# Side-chain swaps in an antibody Fv modelled against a DsrE/DsrF-like protein

A bulky tryptophan, set in a short helical stretch beside a glutamate, is the most distinctive residue of this site on a DsrE/DsrF-like family protein from Psittacicella. Nearby loops mix asparagines and acidic residues with valines and leucines. Every structure and outcome here is computed, and no binding has been measured.

Target sequence, possibly one domain of the protein: MKLFIFRHSALSFQIQENLLRLEVYIQSLIASGQEPKEKVLVFVENLALPLVINQNVLEFSHQVRLVALKFQELIRKYNIEMICCSRSLLEWGYATEWVVLPEDKIGVHDLFNSEKYNIEQIFV

Starting Fv: VH: EVQLVESGGDLVKPGGSLKLSCAASRFDFDDYFMSWVRQTPDKRLEWVATIKEYPDRKYYPDSVKGRFTISRDNAKNTLYLQMSSLRSEDTAMYYCARMKLLAFDYWGQGTSVTVSS VL: DVVMTQTPLSLPVSLGDQASISCRSSQSLLGRNGNTYLHWYLQKPGQSPKVLMYKISNRASGVSDRFSGSGSGTDFTLKISRVEAEDLGVYFCSQSSPSRATFGAGTKLELK

The predicted pose of the binder on its target:
Amino acid sequence: MKLFIFRHSALSFQIQENLLRLEVYIQSLIASGQEPKEKVLVFVENLALPLVINQNVLEFSHQVRLVALKFQELIRKYNIEMICCSRSLLEWGYATEWVVLPEDKIGVHDLFNSEKYNIEQIFV
Amino acid sequence: EVQLVESGGDLVKPGGSLKLSCAASRFDFDDYFMSWVRQTPDKRLEWVATIKEYPDRKYYPDSVKGRFTISRDNAKNTLYLQMSSLRSEDTAMYYCARMKLLAFDYWGQGTSVTVSS
Amino acid sequence: DVVMTQTPLSLPVSLGDQASISCRSSQSLLGRNGNTYLHWYLQKPGQSPKVLMYKISNRASGVSDRFSGSGSGTDFTLKISRVEAEDLGVYFCSQSSPSRATFGAGTKLELK
């Protein structure tokens, strides 16, 4: 699997670049007849937490909201596995109830040592 | 404008059961927390259940926990409240409400539940 | 549970008066993220409640600028600069958290 880590502000160049890499890779998988859900893992932490917050529960700037909705639509459309850092949620004062994920996808995960994911490459 | 229409309110005996429905329209139902709020005969408002948009996590006050179950069917844009072991203190007007920014920003007209012997 | 206390419970007014309604919480409503989820609802006679103000001072869509909300911590106030007939009814304050909500007992705004 390829791991995409989102940790910068939703308005940053780094987030825009990483989101583009994710989109391009998903399209390449589709073009080759592969299932994106089997090849892609997403991890969200720190300044990127607005990307996984329900945009009707919390108020963010218009531009942050647009990026978050696009990101969430992409994850949902291709059934991408996504994990959210629970430590980051606590540090930023976000409740786990506001995250658009099952609770077993919210936590501190050792993605590098997990046999479940078999991580080949990491993008940040 | 957001539309919420409750139904299923009735007169029931103590210990009985009742299922309320709320038909939602004119908004993306799947993307919102949905709630039931009741108004008792003394006109007090009491929150009774909330269901998260995804996954279907459910929250209740102690007064109804174990007796009431909130659920949703996103394909039908419908919210439900299954009530069991009903008590006289459950007598109220039951409102379906949408949550936005943790406020109840739209309410239905309500459905009346009376628990009496 | 967070207890919400409203004063007064009944507020007789004349049209054109300024009105002020107090809401007090049993604990601070300031969230870790800097938000305070204190809301106001108006229930007009024979109608369902409608959101009036959210997060202390933000007016809901279509709400007149005659309404203003203020306060912090545990003490909050709703003010009406000039009462009109359509403002009559019961005003409720509430607080909400990710998984709970509680309401005040209501303040009935009525004609003298």

Binder residues carry HC or LC for the heavy or light chain, and unprefixed residues belong to the target. Numbering is sequential along each chain. Each mutant is built on and compared with the current lead, initially the starting Fv.

## 1. HC p.Lys52Asn + LC p.Arg32Lys

HC Lys52, in CDR-H2, rests against Glu97 and hydrogen-bonds to the backbone of Glu97 and Val99. LC Arg32, in CDR-L1, bonds to the Leu90 backbone. The mutant ranks far worse, and no reliable complex is predicted. Asparagine may be too short to replace lysine, although the swaps are not separated.

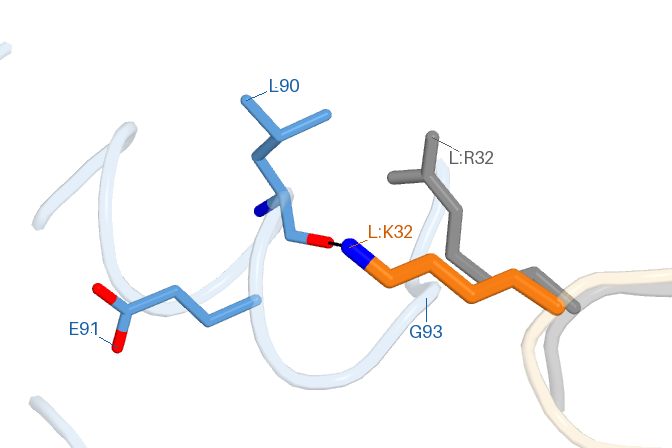
LC p.Arg32Lys near Leu90, Glu91 and Gly93, with the old side chain gray, the new one orange and target residues blue. Throughout, dashed lines are the polar contacts of just the one model drawn; the text follows the consensus of the predictions, so the two can differ.

## 2. HC p.Tyr32Asn + LC p.Ser99Thr

HC Tyr32 of CDR-H1 lies against Asn56 and hydrogen-bonds to it, while LC Ser99 of CDR-L3 only grazes Glu97. This pair ranks far worse. The Fv cannot be placed with confidence, so disruption at Asn56 is only a possible cause.

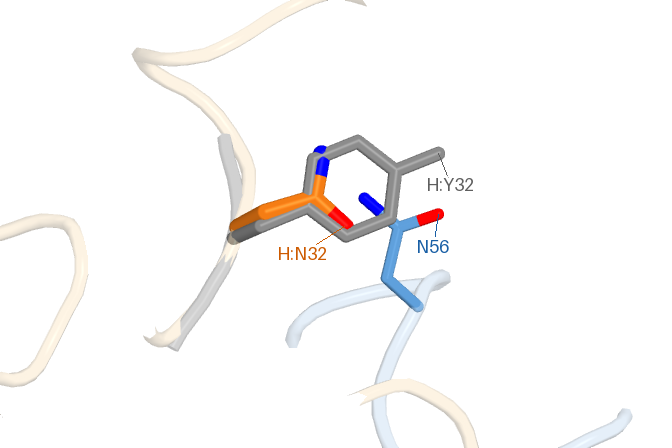
HC p.Tyr32Asn beside Asn56.

## 3. HC p.Lys52Gln + HC p.Leu102Pro

HC Lys52 bonds to the backbone of Glu97 and Val99, and HC Leu102 of CDR-H3 covers Val57 and Trp98. With both replaced, the design ranks far worse and its binding mode is uncertain. Glutamine lacks lysine's charge, and proline may distort CDR-H3; either could be responsible.

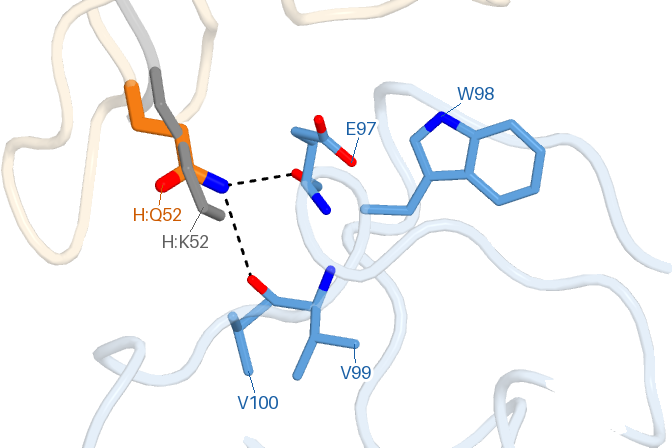
HC p.Lys52Gln with Glu97, Trp98, Val99 and Val100.

## 4. HC p.Tyr32Asn + HC p.Tyr59Phe + HC p.Leu101Pro

HC Tyr32 engages Asn56, and HC Tyr59 leans on Glu97. HC Leu101 contacts Leu58 and Glu59 and shares a main-chain hydrogen bond with Asn56. The triple mutant ranks far worse, yielding no dependable model. Proline has no amide hydrogen to donate and restricts the backbone, so it could disturb that pairing, but its effect is not isolated.

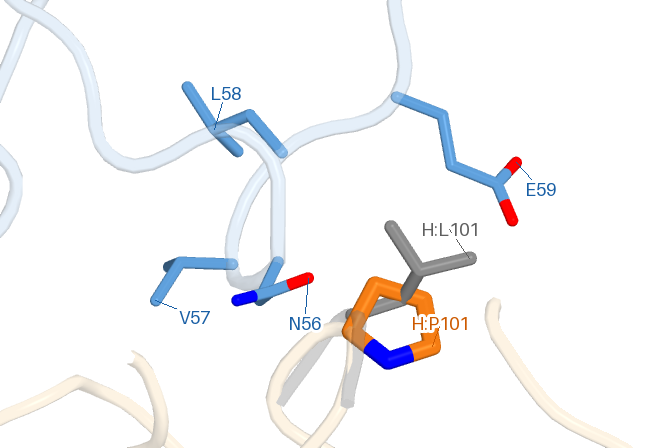
HC p.Leu101Pro with Asn56, Val57, Leu58 and Glu59.

## 5. HC p.Glu53Gln + LC p.Arg32Lys

HC Glu53, in CDR-H2, touches and hydrogen-bonds to Asn54, while LC Arg32 bonds to the Leu90 backbone. The result ranks far worse, with the docking unresolved. Both replacements can still form hydrogen bonds, and the contacts do not explain the drop.

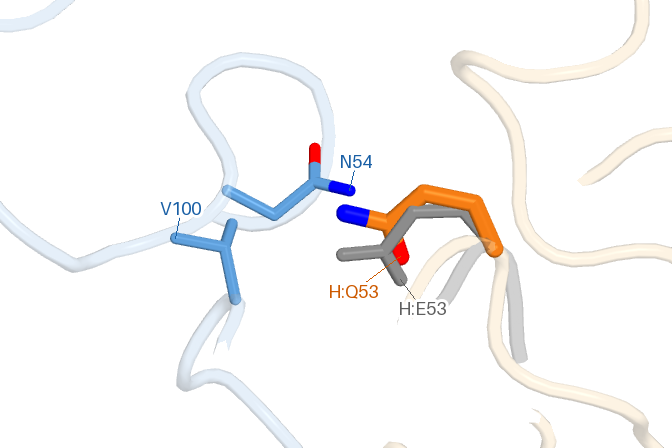
HC p.Glu53Gln near Asn54 and Val100.

## 6. HC p.Phe33Arg + HC p.Pro55Met

HC Phe33 of CDR-H1 sits against Val57, and HC Pro55 of CDR-H2 against Leu101 and Pro102. Replacing them gives a design that ranks far worse and has no trustworthy placement. Arginine brings charge to a nonpolar contact, while methionine may loosen a turn that proline holds in shape.

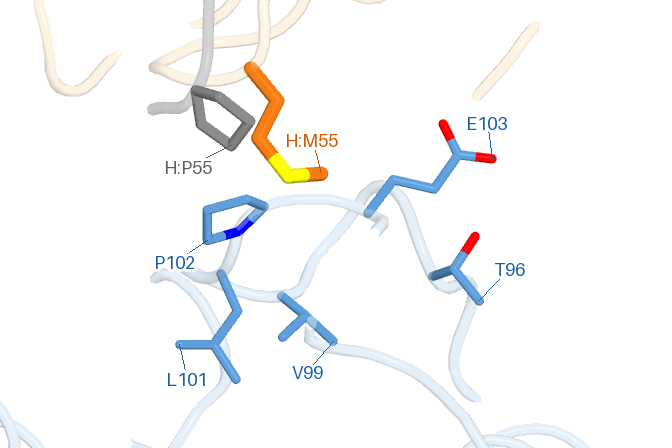
HC p.Pro55Met with Thr96, Val99, Leu101, Pro102 and Glu103.

## 7. HC p.Phe33Trp + LC p.Arg32Val + LC p.Pro98Phe

HC Phe33 contacts Val57, LC Arg32 bonds to the Leu90 backbone, and LC Pro98 of CDR-L3 lies along Ala95, Glu97 and Trp98. The mutant ranks about the same and is not kept.

HC Trp33 retains Val57 and extends to Glu97 and Trp98. LC Val32 touches Gly93 instead of bonding to Leu90, and LC Phe98 makes no lasting contact. The larger heavy-chain ring may offset the light-chain losses.

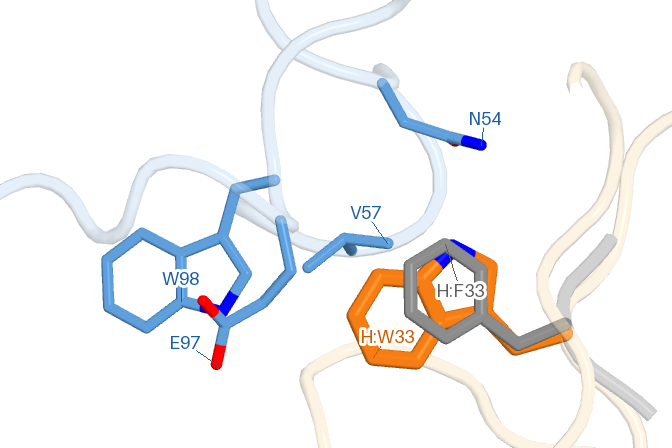
HC p.Phe33Trp with Asn54, Val57, Glu97 and Trp98.

## 8. HC p.Arg57His + HC p.Lys100Thr

HC Arg57 of CDR-H2 forms a salt bridge with Glu103, and HC Lys100 of CDR-H3 brushes Asn56. This design ranks far worse, and its orientation on the target is unclear. Histidine, shorter and mostly neutral, probably cannot maintain the bridge, though the threonine may also contribute.

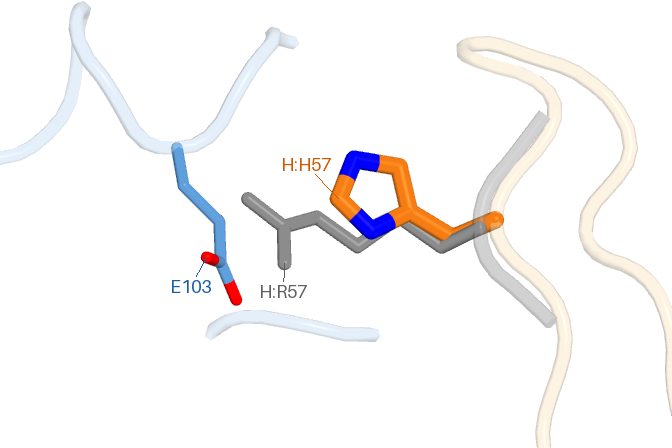
HC p.Arg57His beside Glu103.

## 9. HC p.Leu101Pro + LC p.Asn33Gly

HC Leu101 pairs with the Asn56 backbone and contacts Leu58 and Glu59. LC Asn33 of CDR-L1 skims Leu58, Trp92, Gly93 and Trp98. The combination ranks far worse, without a credible complex. The same proline appears in mutant 4, which strengthens the suspicion against it, although glycine could also unsettle CDR-L1.

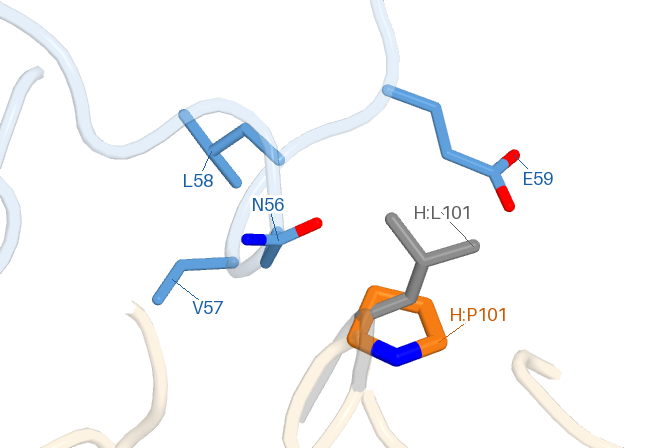
HC p.Leu101Pro alongside Asn56, Val57, Leu58 and Glu59.

## 10. LC p.Gly31His + LC p.Tyr37Phe

Both positions are in CDR-L1, where LC Gly31 makes no consistent target contact and LC Tyr37 lightly touches Leu58 and Trp98. The mutant ranks far better and becomes the current lead, so both swaps carry forward.

LC His31 hydrogen-bonds to the Gly93 backbone and lies against Trp98, while LC Phe37 settles onto Leu58 and Trp98. Adding a ring and removing a hydroxyl plausibly improve the fit around this nonpolar patch, but their shares are unknown. Elsewhere, HC Tyr54 gains contact with Leu101 and a bond to the Val100 backbone, and HC Pro55 leaves Pro102.

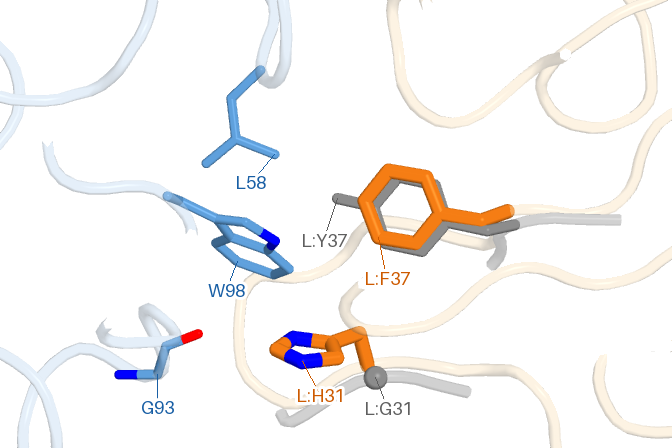
LC p.Gly31His + LC p.Tyr37Phe with Leu58, Gly93 and Trp98.

## 11. HC p.Asp56Ile + HC p.Leu102Val + LC p.Pro98Lys

HC Asp56 of CDR-H2 grazes Pro102 and Glu103, and HC Leu102 covers Val57 and Trp98. LC Pro98 contacts Ala95, Glu97 and Trp98, bonding to the last through its backbone. Against the current lead, this mutant ranks far worse, and no convincing arrangement emerges. A shorter valine and a charged lysine may both suit the surroundings of Trp98 poorly, with the isoleucine's role unknown.

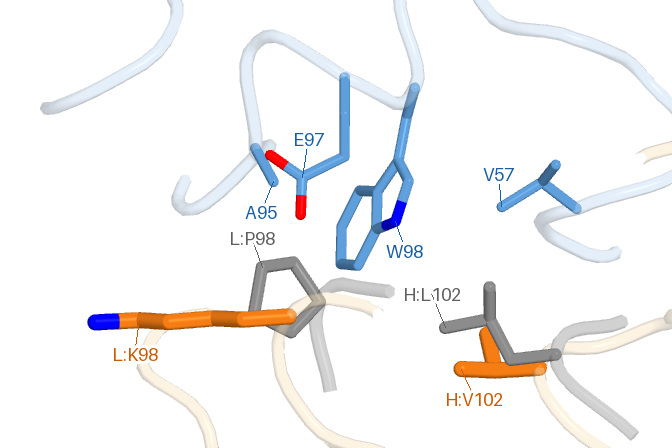
HC p.Leu102Val + LC p.Pro98Lys with Val57, Ala95, Glu97 and Trp98.

## 12. HC p.Leu102Ile + LC p.Arg32Lys + LC p.Asn33Asp

HC Leu102 spans Val57 and Trp98, and LC Arg32 bonds to the Leu90 backbone. LC Asn33 skims Leu58, Trp92, Gly93, Tyr94 and Trp98. The design ranks worse.

HC Ile102 keeps Val57 but loses Trp98, which LC Asp33 now contacts. LC Lys32 preserves the Leu90 bond and adds Gly93, so lysine can fill this role. The LC His31 bond to Gly93, the LC Lys55 salt bridge with Glu59 and the LC Pro98 contact with Ala95 all disappear. Altered branching or the new negative charge may disturb the fit.

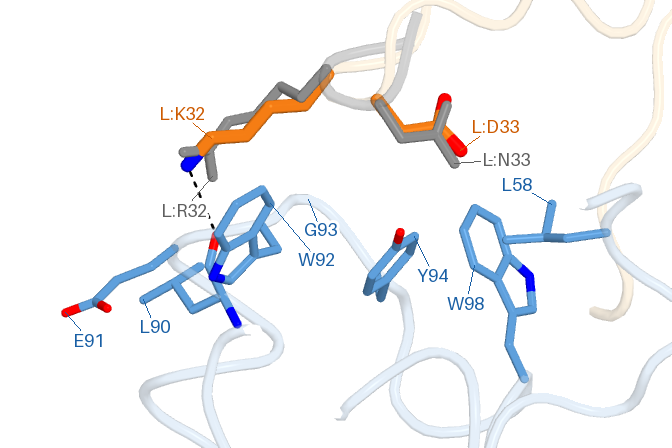
LC p.Arg32Lys + LC p.Asn33Asp with Leu58, Leu90, Trp92, Gly93, Tyr94 and Trp98.

## 13. HC p.Tyr32Lys + HC p.Glu53Arg

HC Tyr32 rests on and bonds to Asn56, and HC Glu53 hydrogen-bonds to Asn54. The pair ranks about the same, leaving the current lead in place.

The Fv shifts. HC Lys32 only brushes Asn56, while HC Arg53 and HC Tyr54 bond to Asn54 through their backbones and HC Phe33 gains contact with both asparagines. HC Asp31 loses its bond to Asn54, and HC Lys52 loses its Val99 bond and its packing against Glu97. Gains and losses apparently cancel, and neither original side chain seems indispensable.

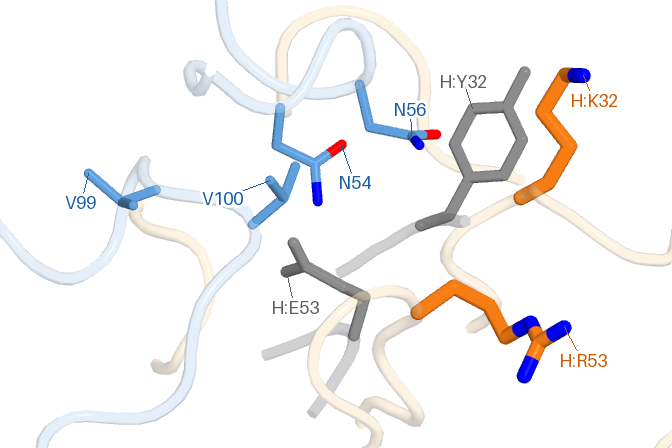
HC p.Tyr32Lys + HC p.Glu53Arg with Asn54, Asn56, Val99 and Val100.

## 14. LC p.Asn35Ile + LC p.Ile56Thr

LC Asn35 of CDR-L1 makes glancing contact with Leu58, and LC Ile56 of CDR-L2 has no stable target partner. The ranking is essentially unchanged, and neither swap is retained. LC Ile35 still only grazes Leu58 and LC Thr56 stays clear, although LC Asn33 gains contact with Gly93. Both positions appear peripheral in this orientation.

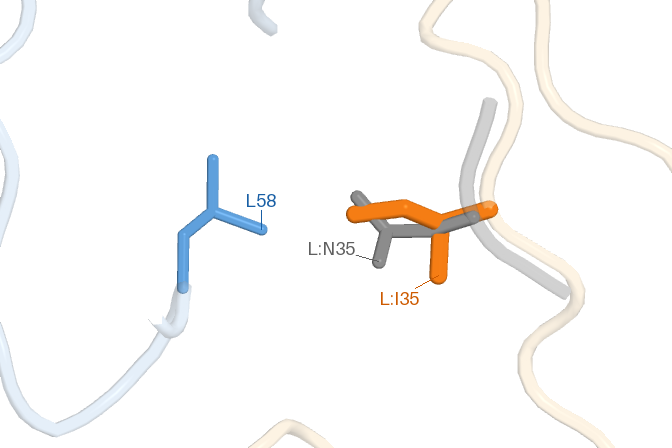
LC p.Asn35Ile beside Leu58.

## 15. HC p.Tyr32Lys + HC p.Glu53Arg + LC p.Asn35Ile

In the current lead, HC Tyr32 bonds to Asn56, HC Glu53 bonds to Asn54, and LC Asn35 grazes Leu58. Together the swaps rank better, and all three are kept.

The Fv shifts, giving up the same HC Asp31 and HC Lys52 contacts as in mutant 13. HC Lys32 skims Asn56, and the HC Arg53 backbone bonds to Asn54. HC Phe33 meets both asparagines and adds a backbone bond to Asn56, while LC Ile35 now lies against Trp98. Only the isoleucine distinguishes this design from mutant 13, yet it brings no evident gain in mutant 14. The shift probably puts Trp98 within its reach.

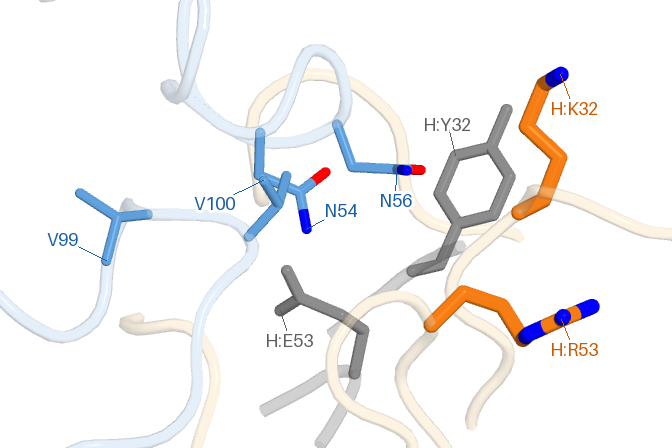
HC p.Tyr32Lys + HC p.Glu53Arg near Asn54, Asn56, Val99 and Val100.

## The final design and what the target wants

Mutant 15 is the best design overall, combining HC p.Tyr32Lys + HC p.Glu53Arg + LC p.Gly31His + LC p.Asn35Ile + LC p.Tyr37Phe. It ranks far better than the starting Fv, and its interface is predicted with confidence.

Final Fv: VH: EVQLVESGGDLVKPGGSLKLSCAASRFDFDDKFMSWVRQTPDKRLEWVATIKRYPDRKYYPDSVKGRFTISRDNAKNTLYLQMSSLRSEDTAMYYCARMKLLAFDYWGQGTSVTVSS VL: DVVMTQTPLSLPVSLGDQASISCRSSQSLLHRNGITFLHWYLQKPGQSPKVLMYKISNRASGVSDRFSGSGSGTDFTLKISRVEAEDLGVYFCSQSSPSRATFGAGTKLELK

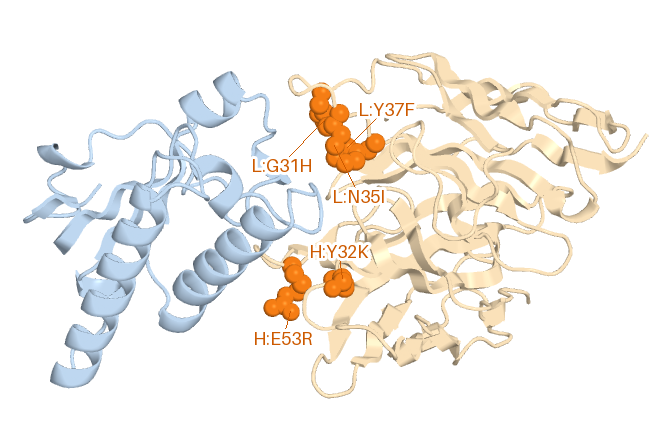
The whole final complex, with the target pale blue, the binder pale orange and side chains that differ from the start as orange spheres.

The predictions favor surrounding Trp98 with rings and nonpolar side chains, supplied by LC His31, LC Ile35, LC Phe37 and LC Pro98. Neighboring Val57 suits an aromatic residue at HC 33 and leucine at HC 102.

The Asn54 and Asn56 loop is held largely by the binder's backbone, at HC 31, 33, 53, 54 and 101, so loop shape probably matters more there than polar side chains. LC Asn33 likewise pairs with the Gly93 main chain. Long, positive side chains appear to suit HC 52, where lysine bonds to the Glu97 backbone, and HC 57, where arginine bridges to Glu103.

The predictions disfavor designs with proline at HC 101, replacements for HC Leu102, shorter neutral residues at HC 52 or HC 57, or new charge beside Val57 and Trp98. These cautions remain inferences, because each such swap is tested only alongside others.